# Side-chain changes in a minibinder for prolyl aminopeptidase

The target is prolyl aminopeptidase from Actinomycetes.

Target sequence: MTDWNQGIIDEFRATGGTVTNFGRGLVLLHHRGAKSGTERVSPVAAIRESDDAWFVAASKGGAPDNPAWFHNLLAHPDVEIETPDDGTVAVHAVRLEGVERDEAWERFKERSEGFRSYEAKTTRTIPVLRLSRVES

Starting binder sequence: MLKELDKFAENLEEDSTVAAEFFLDQVYKRVKKKGLKNVTPEDLVEMAKEVFYKRFAKQPGVDEKEFLKELKKLEEELKKN

The predicted pose of the binder on its target:
């Protein structure tokens, strides 16, 4: 069931971030299960906001529940992402609220008709997180 | 019909990742082109197959048997009253 992600992850790593059908619009999110301790890597659609920040959306195809990585990031917000242009980057995740969330979500809808469809199907407000680069 | 398709895509991946979202986008484009009122359960199943074989089947780690098994469940669900 989860094998679909592994092919994407392998291609991302082999090409330096260019993935068939997704271009350079993905990051690989490293996240940890709060109870299991199991580390997971998930490809997610990302919009680069600036040199130091990315948006990710917890759309889960318009499903009624948020995806597991969303809950993991809220519990453990200091993670790494693999990015096309900057390699592996340490980031801190913050859930956007209000106007900030709405504006970021509009950018996802502009990128893909699918995101507009997901919004129409669900009663939950799809969360958007900002992943901000952490410097030492 | 579209609810059942959405559930099918959710069941392919635990975290609702971009692969499932891309799959849905590609099937929805085909539905839109034909017009939703003109799409039968059999049409939807064939659209899903077409997307899978054109976009996913050649990628490493993709399990064709699992896809066809889940697709059969979708077909059965679409034909219930």
């Amino acid at each position: 069931m989860t094998d679909w992600n592994q092919g994407i992850i392998d291609e991302f790593r082999a090409t330096g971030g260019t993935v068939t059908n997704f271009g350079r619009g993905l990051v690989l999110l490293h996240h940890r299960g709060a109870k299991s301790g199991t580390e997971r890597v998930s490809p997610v659609a990302a919009i680069r906001e600036s040199d130091d920040a990315w948006f990710v959306a917890a759309s889960k195809g318009g499903a009624p529940d948020n995806p597991a990585w969303f809950h993991n990031l809220l519990a453990h917000p200091d993670v790494e992402i693999e990015t096309p242009d900057d390699g592996t980057v340490a980031v801190h995740a913050v859930r956007l609220e209000g106007v900030e969330r709405d504006e970021a979500w509009e950018r996802f809808k502009e990128r893909s008709e699918g995101f507009r469809s997901y919004e129409a199907k669900t009663t939950r407000t799809i969360p958007v997180l900002r992943l901000s680069r952490v410097e030492s | 019909m579209l609810k059942e398709l959405d559930k099918f895509a959710e069941n392919l991946e635990e975290d609702s990742t971009v692969a499932a979202e891309f799959f849905l986008d590609q099937v929805y484009k085909r539905v839109k082109k034909k017009g939703l009122k003109n799409v039968t359960p059999e049409d939807l199943v064939e659209m899903a197959k077409e997307v899978f074989y054109k976009r996913f089947a050649k990628q490493p780690g993709v399990d064709e048997k699992e896809f066809l098994k889940e697709l059969k469940k979708l077909e059965e669900e679409l034909k219930k009253n």

All structures and binding outcomes described here come from computation, and none has been measured.

1. V18P puts a proline near the beginning of the binder's helix 2. The starting design cannot be placed reliably on the target, so V18 has no contacts to describe. The change is predicted to be neutral, and the starting design remains the current lead. The variant's placement is also uncertain, so the comparison says little about this position.

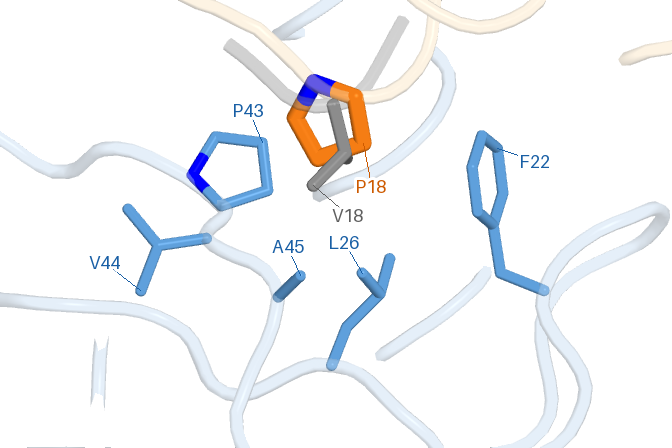
V18P, with the old side chain in gray, the new one in orange, and target residues F22, L26, P43, V44 and A45 in blue. Each close-up shows one of several predicted models, with close polar atoms joined by dashes; a bond that most other predictions lack is treated as absent in the text.

2. F52V shrinks a hydrophobic side chain in helix 3, where the contacts of F52 are likewise unknown. Predicted affinity increases greatly, and this variant becomes the current lead. The binder now adopts a well-defined position, with V52 resting against target W4. Phenylalanine may be too bulky to let that tryptophan settle in, whereas valine leaves room and still offers a nonpolar surface.

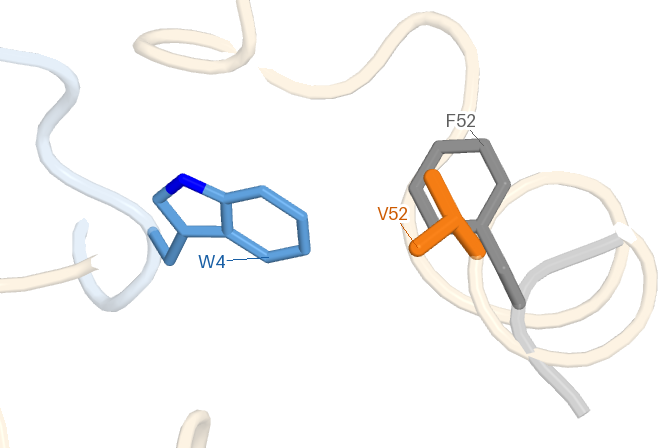
F52V beside target W4.

3. V18P is now made in a binder whose V18 lies against target I8, F22, P43 and V44. The variant is expected to be a much weaker binder and is set aside. It no longer has a reliable position on the target. Proline restricts the backbone and lacks an amide hydrogen, so it may disturb how helix 2 meets this hydrophobic patch.

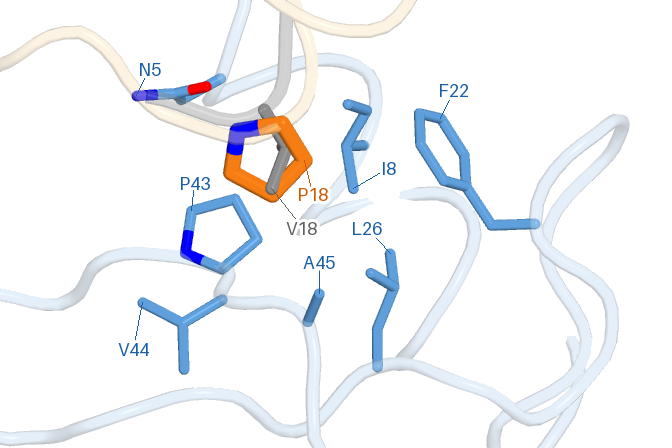
V18P among target residues including I8, F22, P43 and V44.

4. E10W replaces a helix 1 glutamate that touches target A63. The predicted effect is positive, and W10 joins V52 in the current lead. The tryptophan lies along target G61, G62, A63 and P64 and hydrogen bonds to the backbone of G61. Its broad ring plausibly suits a loop whose small residues leave the backbone accessible. Binder V62, D63 and E66 also gain contacts with target T2, so the benefit may not be wholly local.

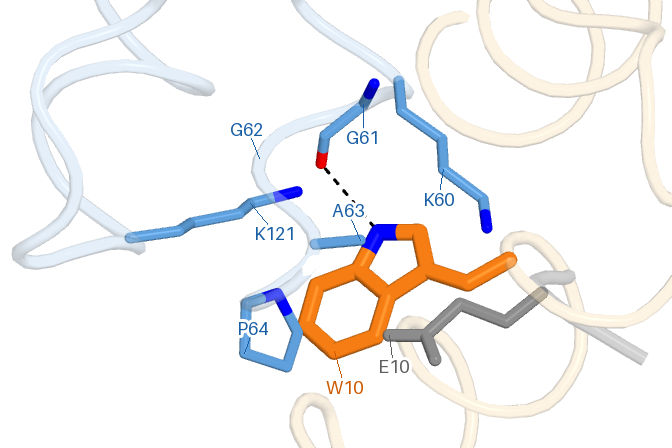
E10W with the target stretch from K60 to P64.

5. V18P is tried with W10 in place, where binder V18 contacts target F22, L26, P43, V44 and A45. The change is expected to reduce affinity, so valine stays. Proline retains these neighbors except A45, while binder P60 and V62 lose touch with target G7 and T2, respectively. A constraint on helix 2 may be altering how the whole binder sits.

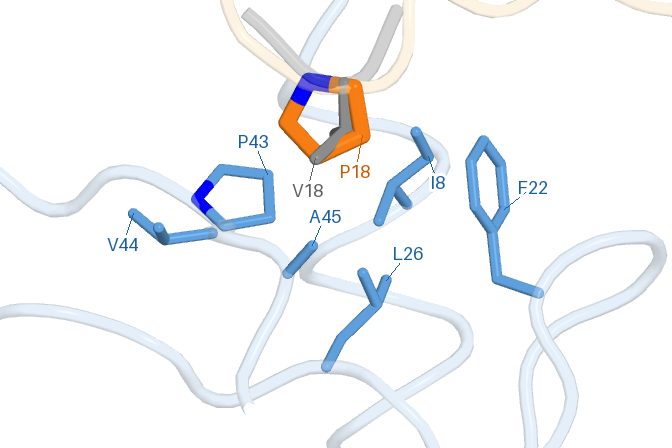
V18P near target I8, F22, L26, P43, V44 and A45.

6. L12K introduces a charge in helix 1, where leucine leans on target W4 and hydrogen bonds to it through the binder backbone. Predicted affinity decreases sharply, and the current lead is unchanged. Lysine reaches target M1 and W4, but the backbone bond disappears, as does the bond from binder W10 to target G61. A charged group is probably a poor substitute for leucine in the nonpolar surroundings of W4.

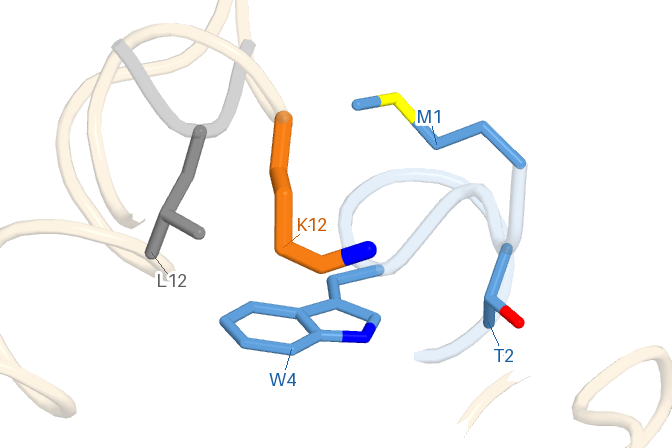
L12K with target M1, T2 and W4.

7. F56Y adds a hydroxyl to a helix 3 ring that sits against target W4. This is predicted to be deleterious, and F56 is retained. Tyrosine keeps the contact and adds a hydrogen bond to the W4 backbone, but binder R55 loses its bonds to target T20 and N21. Accommodating the hydroxyl may cost more elsewhere than the new bond returns.

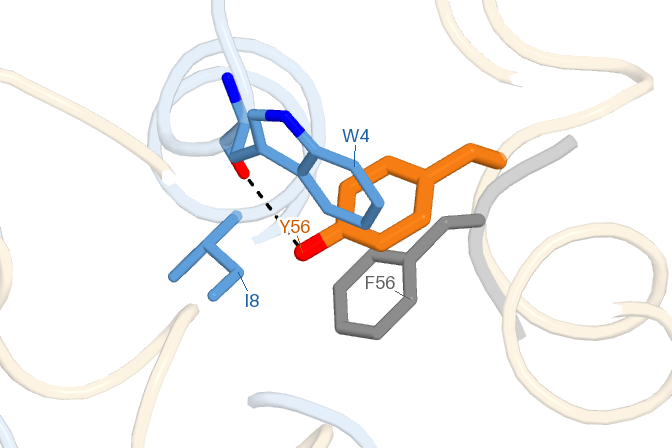
F56Y alongside target W4 and I8.

8. E13M replaces a helix 1 glutamate that lies close to target D3, another negative charge. The change is expected to enhance affinity greatly and is carried forward with V52 and W10. Methionine nestles against target W4, and binder S16 gains hydrogen bonds to target D3 and the W4 backbone. Binder W10 shifts from target G61 to K60. The likely explanation combines relief of charge repulsion with better hydrophobic cover for W4, though this variant cannot separate the two.

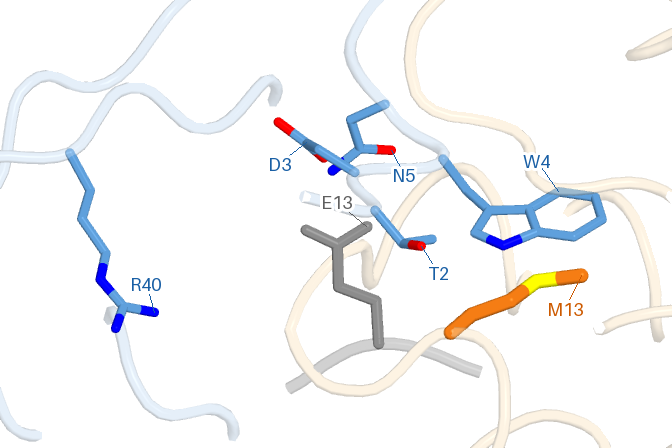
E13M with target T2, D3, W4, N5 and R40.

9. F56L exchanges the helix 3 phenylalanine touching target W4 for a smaller, aliphatic side chain. The variant is expected to be a weaker binder and is not kept. Leucine still meets W4, but binder A19 no longer does, and binder S16 moves its hydrogen bonding from target D3 toward N5. Together with F56Y, this suggests that the site prefers the particular size and shape of phenylalanine.

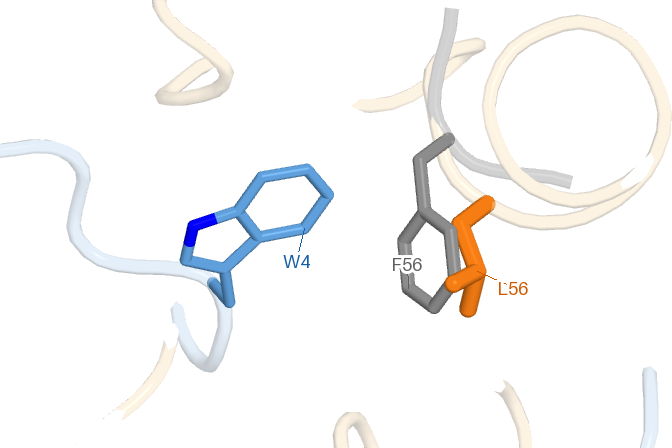
F56L next to target W4.

10. Y28R replaces a helix 2 tyrosine that hydrogen bonds to target K121. Predicted affinity is essentially unchanged, and the current lead stands. Arginine gives up the bond and brings a positive charge close to the lysine. Both look unfavorable, so the contacts do not explain the result, although long, flexible side chains may be able to ease such repulsion.

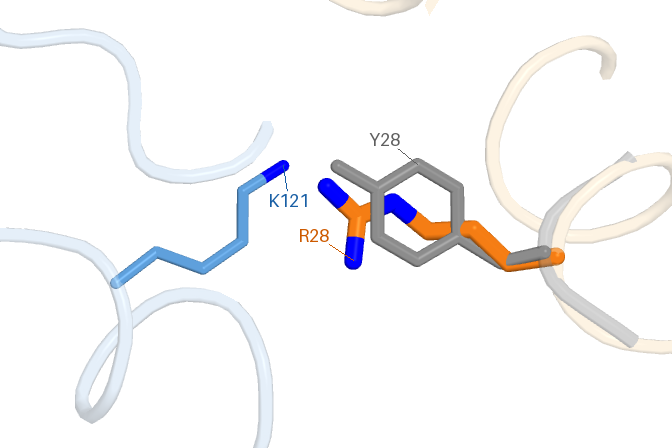
Y28R and target K121.

11. D15S removes a charge from the loop between helices 1 and 2, where aspartate forms a salt bridge with target R40. The predicted effect is negligible, so D15 stays. The bridge is gone, but the backbone of S15 hydrogen bonds to target N5, and binder V18 gains contact with target V44. These gains may offset the loss, or the bridge may contribute little.

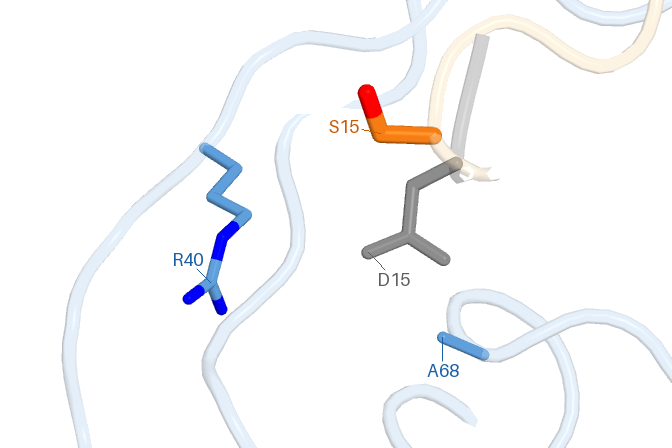
D15S with target R40 and A68.

12. P60K alters the binder loop after helix 3, where proline rests on target Q6 and G7. The change is predicted to be neutral and is not adopted. The new lysine only grazes target D3, Q6, G7 and D10, forming no salt bridge with either acidic residue. Close packing at this position appears dispensable, though contacts regained between binder W10 and target G61 could be compensating.

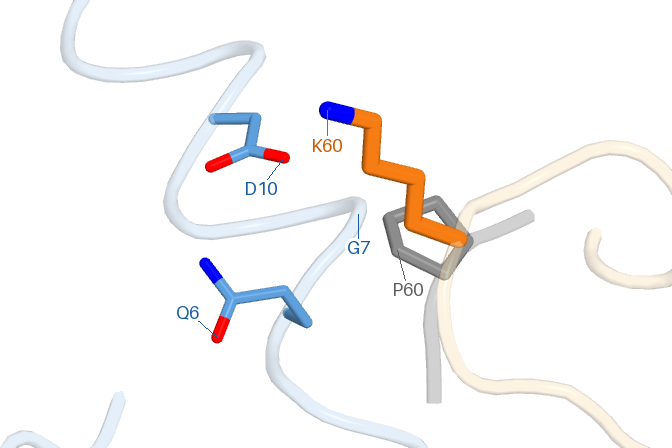
Binder change P60K near target Q6, G7 and D10.

13. R55K swaps one positive residue for another in helix 3. The arginine makes a salt bridge with target E11 and hydrogen bonds to target N21 and the backbone of T20. The predicted effect is strongly negative, and the current lead keeps R55. Lysine finds no lasting partner on the target. Charge alone seems insufficient: arginine's longer reach and flat guanidinium group can engage several acceptors in an arrangement that lysine is unlikely to reproduce.

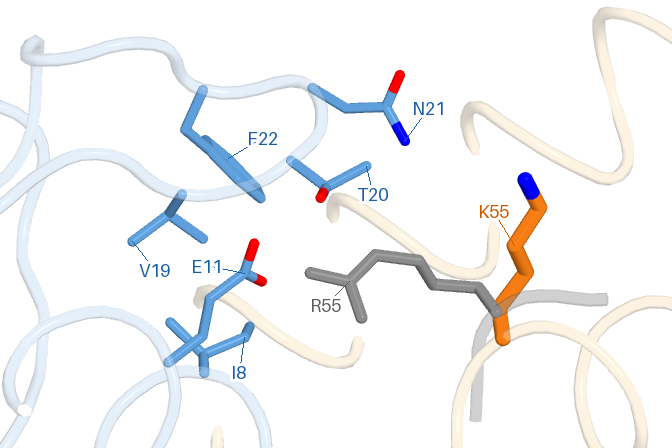
R55K among target residues including E11, T20 and N21.

14. D6Y replaces the helix 1 aspartate that forms a salt bridge with target K121. This is expected to reduce affinity substantially, so aspartate remains. Tyrosine makes only glancing contact with K121, and binder S16 loses its bonds to target D3 and W4. Loss of the charge pair is the simplest explanation, perhaps compounded by the rearrangement around S16.

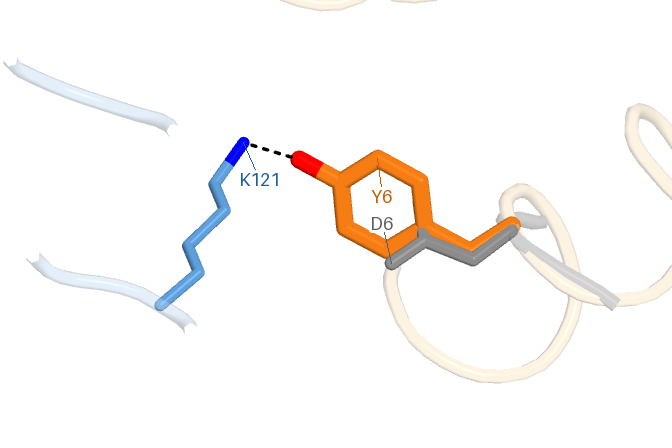
D6Y beside target K121.

15. W10E restores the starting glutamate at a position where tryptophan now lies against target K60. Predicted affinity decreases, and W10 is kept. Glutamate merely brushes target K60, A63 and P64, with no salt bridge to the lysine. In agreement with variant 4, this loop seems to reward a broad ring more than a complementary charge.

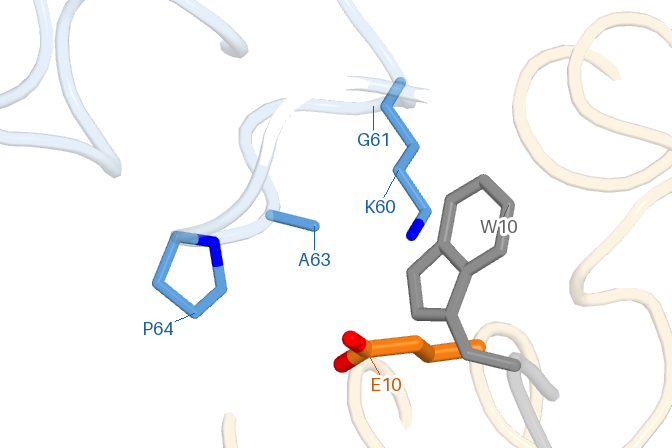
W10E with target K60, G61, A63 and P64.

16. V18P is made with M13 present, where binder V18 touches target F22 and P43. The change is predicted to be highly deleterious and is dropped. Proline touches the same residues, so its immediate partners do not explain the outcome. However, binder S16 loses packing with target N5, and binder W10 and E21 lose theirs with target K60, again suggesting a backbone effect. The neutral prediction in variant 1 may simply reflect a design with no settled interface to disrupt.

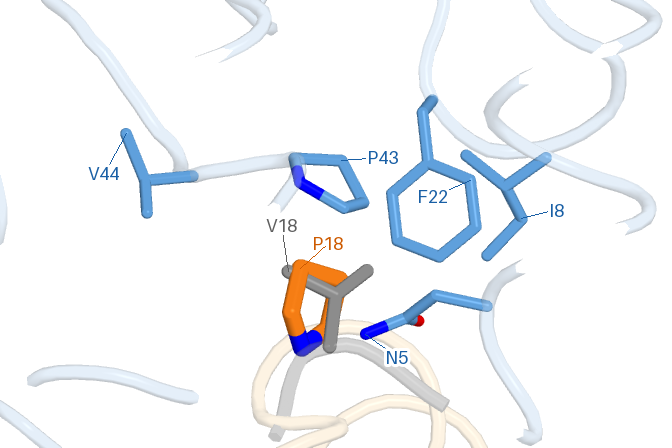
V18P with target N5, I8, F22, P43 and V44.

17. R55N puts a short, neutral amide in place of the arginine that links target E11, T20 and N21. A weaker binder is expected, and the current lead holds. Asparagine preserves a hydrogen bond to N21 but loses the E11 salt bridge and the bond to the T20 backbone. The surviving bond may be why the predicted penalty is milder than for lysine, which keeps the charge without a steady contact.

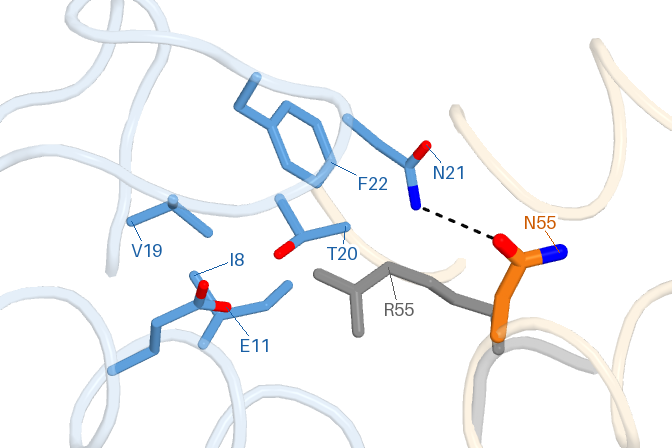
R55N with nearby target residues including E11, T20 and N21.

18. D25L replaces a helix 2 aspartate that both touches and hydrogen bonds to target Y118. Predicted affinity stays about level, and the change is not carried forward. Leucine lies against target G114 and Y118, while binder E14 gains a salt bridge with target K60. These new contacts may roughly repay the lost hydrogen bond.

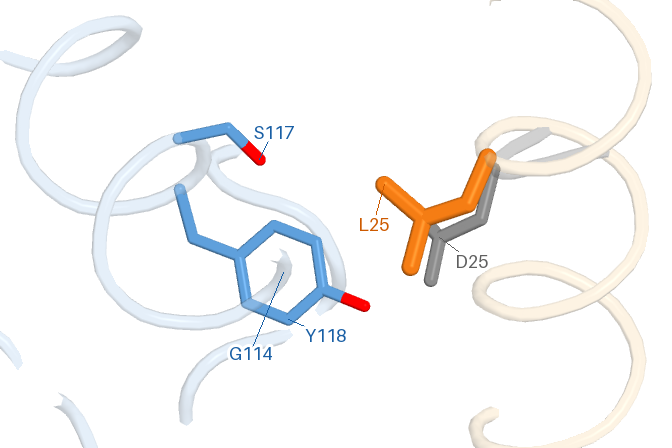
D25L alongside target G114, S117 and Y118.

The best design overall is E10W+E13M+F52V, reached in variant 8. It has a confidently modelled interface and is expected to be a much stronger binder than the starting design.

Final binder sequence: MLKELDKFAWNLMEDSTVAAEFFLDQVYKRVKKKGLKNVTPEDLVEMAKEVVYKRFAKQPGVDEKEFLKELKKLEEELKKN

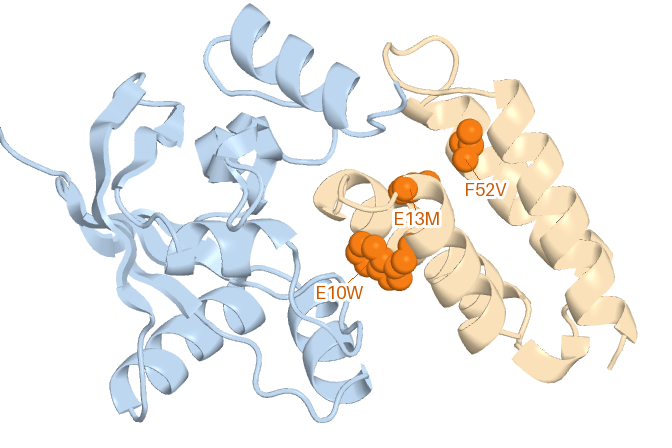
The whole final complex, with the target in pale blue, the binder in pale orange, and the side chains changed by E10W+E13M+F52V as orange spheres.

Above all, the predictions favor a well-fitted hydrophobic pocket around target W4, lined by binder L12, M13, A19, V52, F56, V62 and F67. They prefer valine to phenylalanine at position 52, phenylalanine to tyrosine or leucine at 56, and nonpolar side chains to the charged ones tried at 12 and 13.

Beyond that pocket, they favor arginine at binder position 55 to engage target E11, T20 and N21, aspartate at 6 to pair with target K121, tryptophan at 10 against the target loop around K60, and valine at 18 against target F22 and P43. Binder positions 15, 25, 28 and 60 look more tolerant, although each is tested with only one alternative.

The modelled outcomes argue against proline at binder position 18, an acidic residue at 13 beside target D3, and excess bulk or charge in the W4 pocket. They also call for caution with seemingly conservative changes at binder R55 and F56, where this target appears to want a specific side-chain shape as well as the matching chemistry.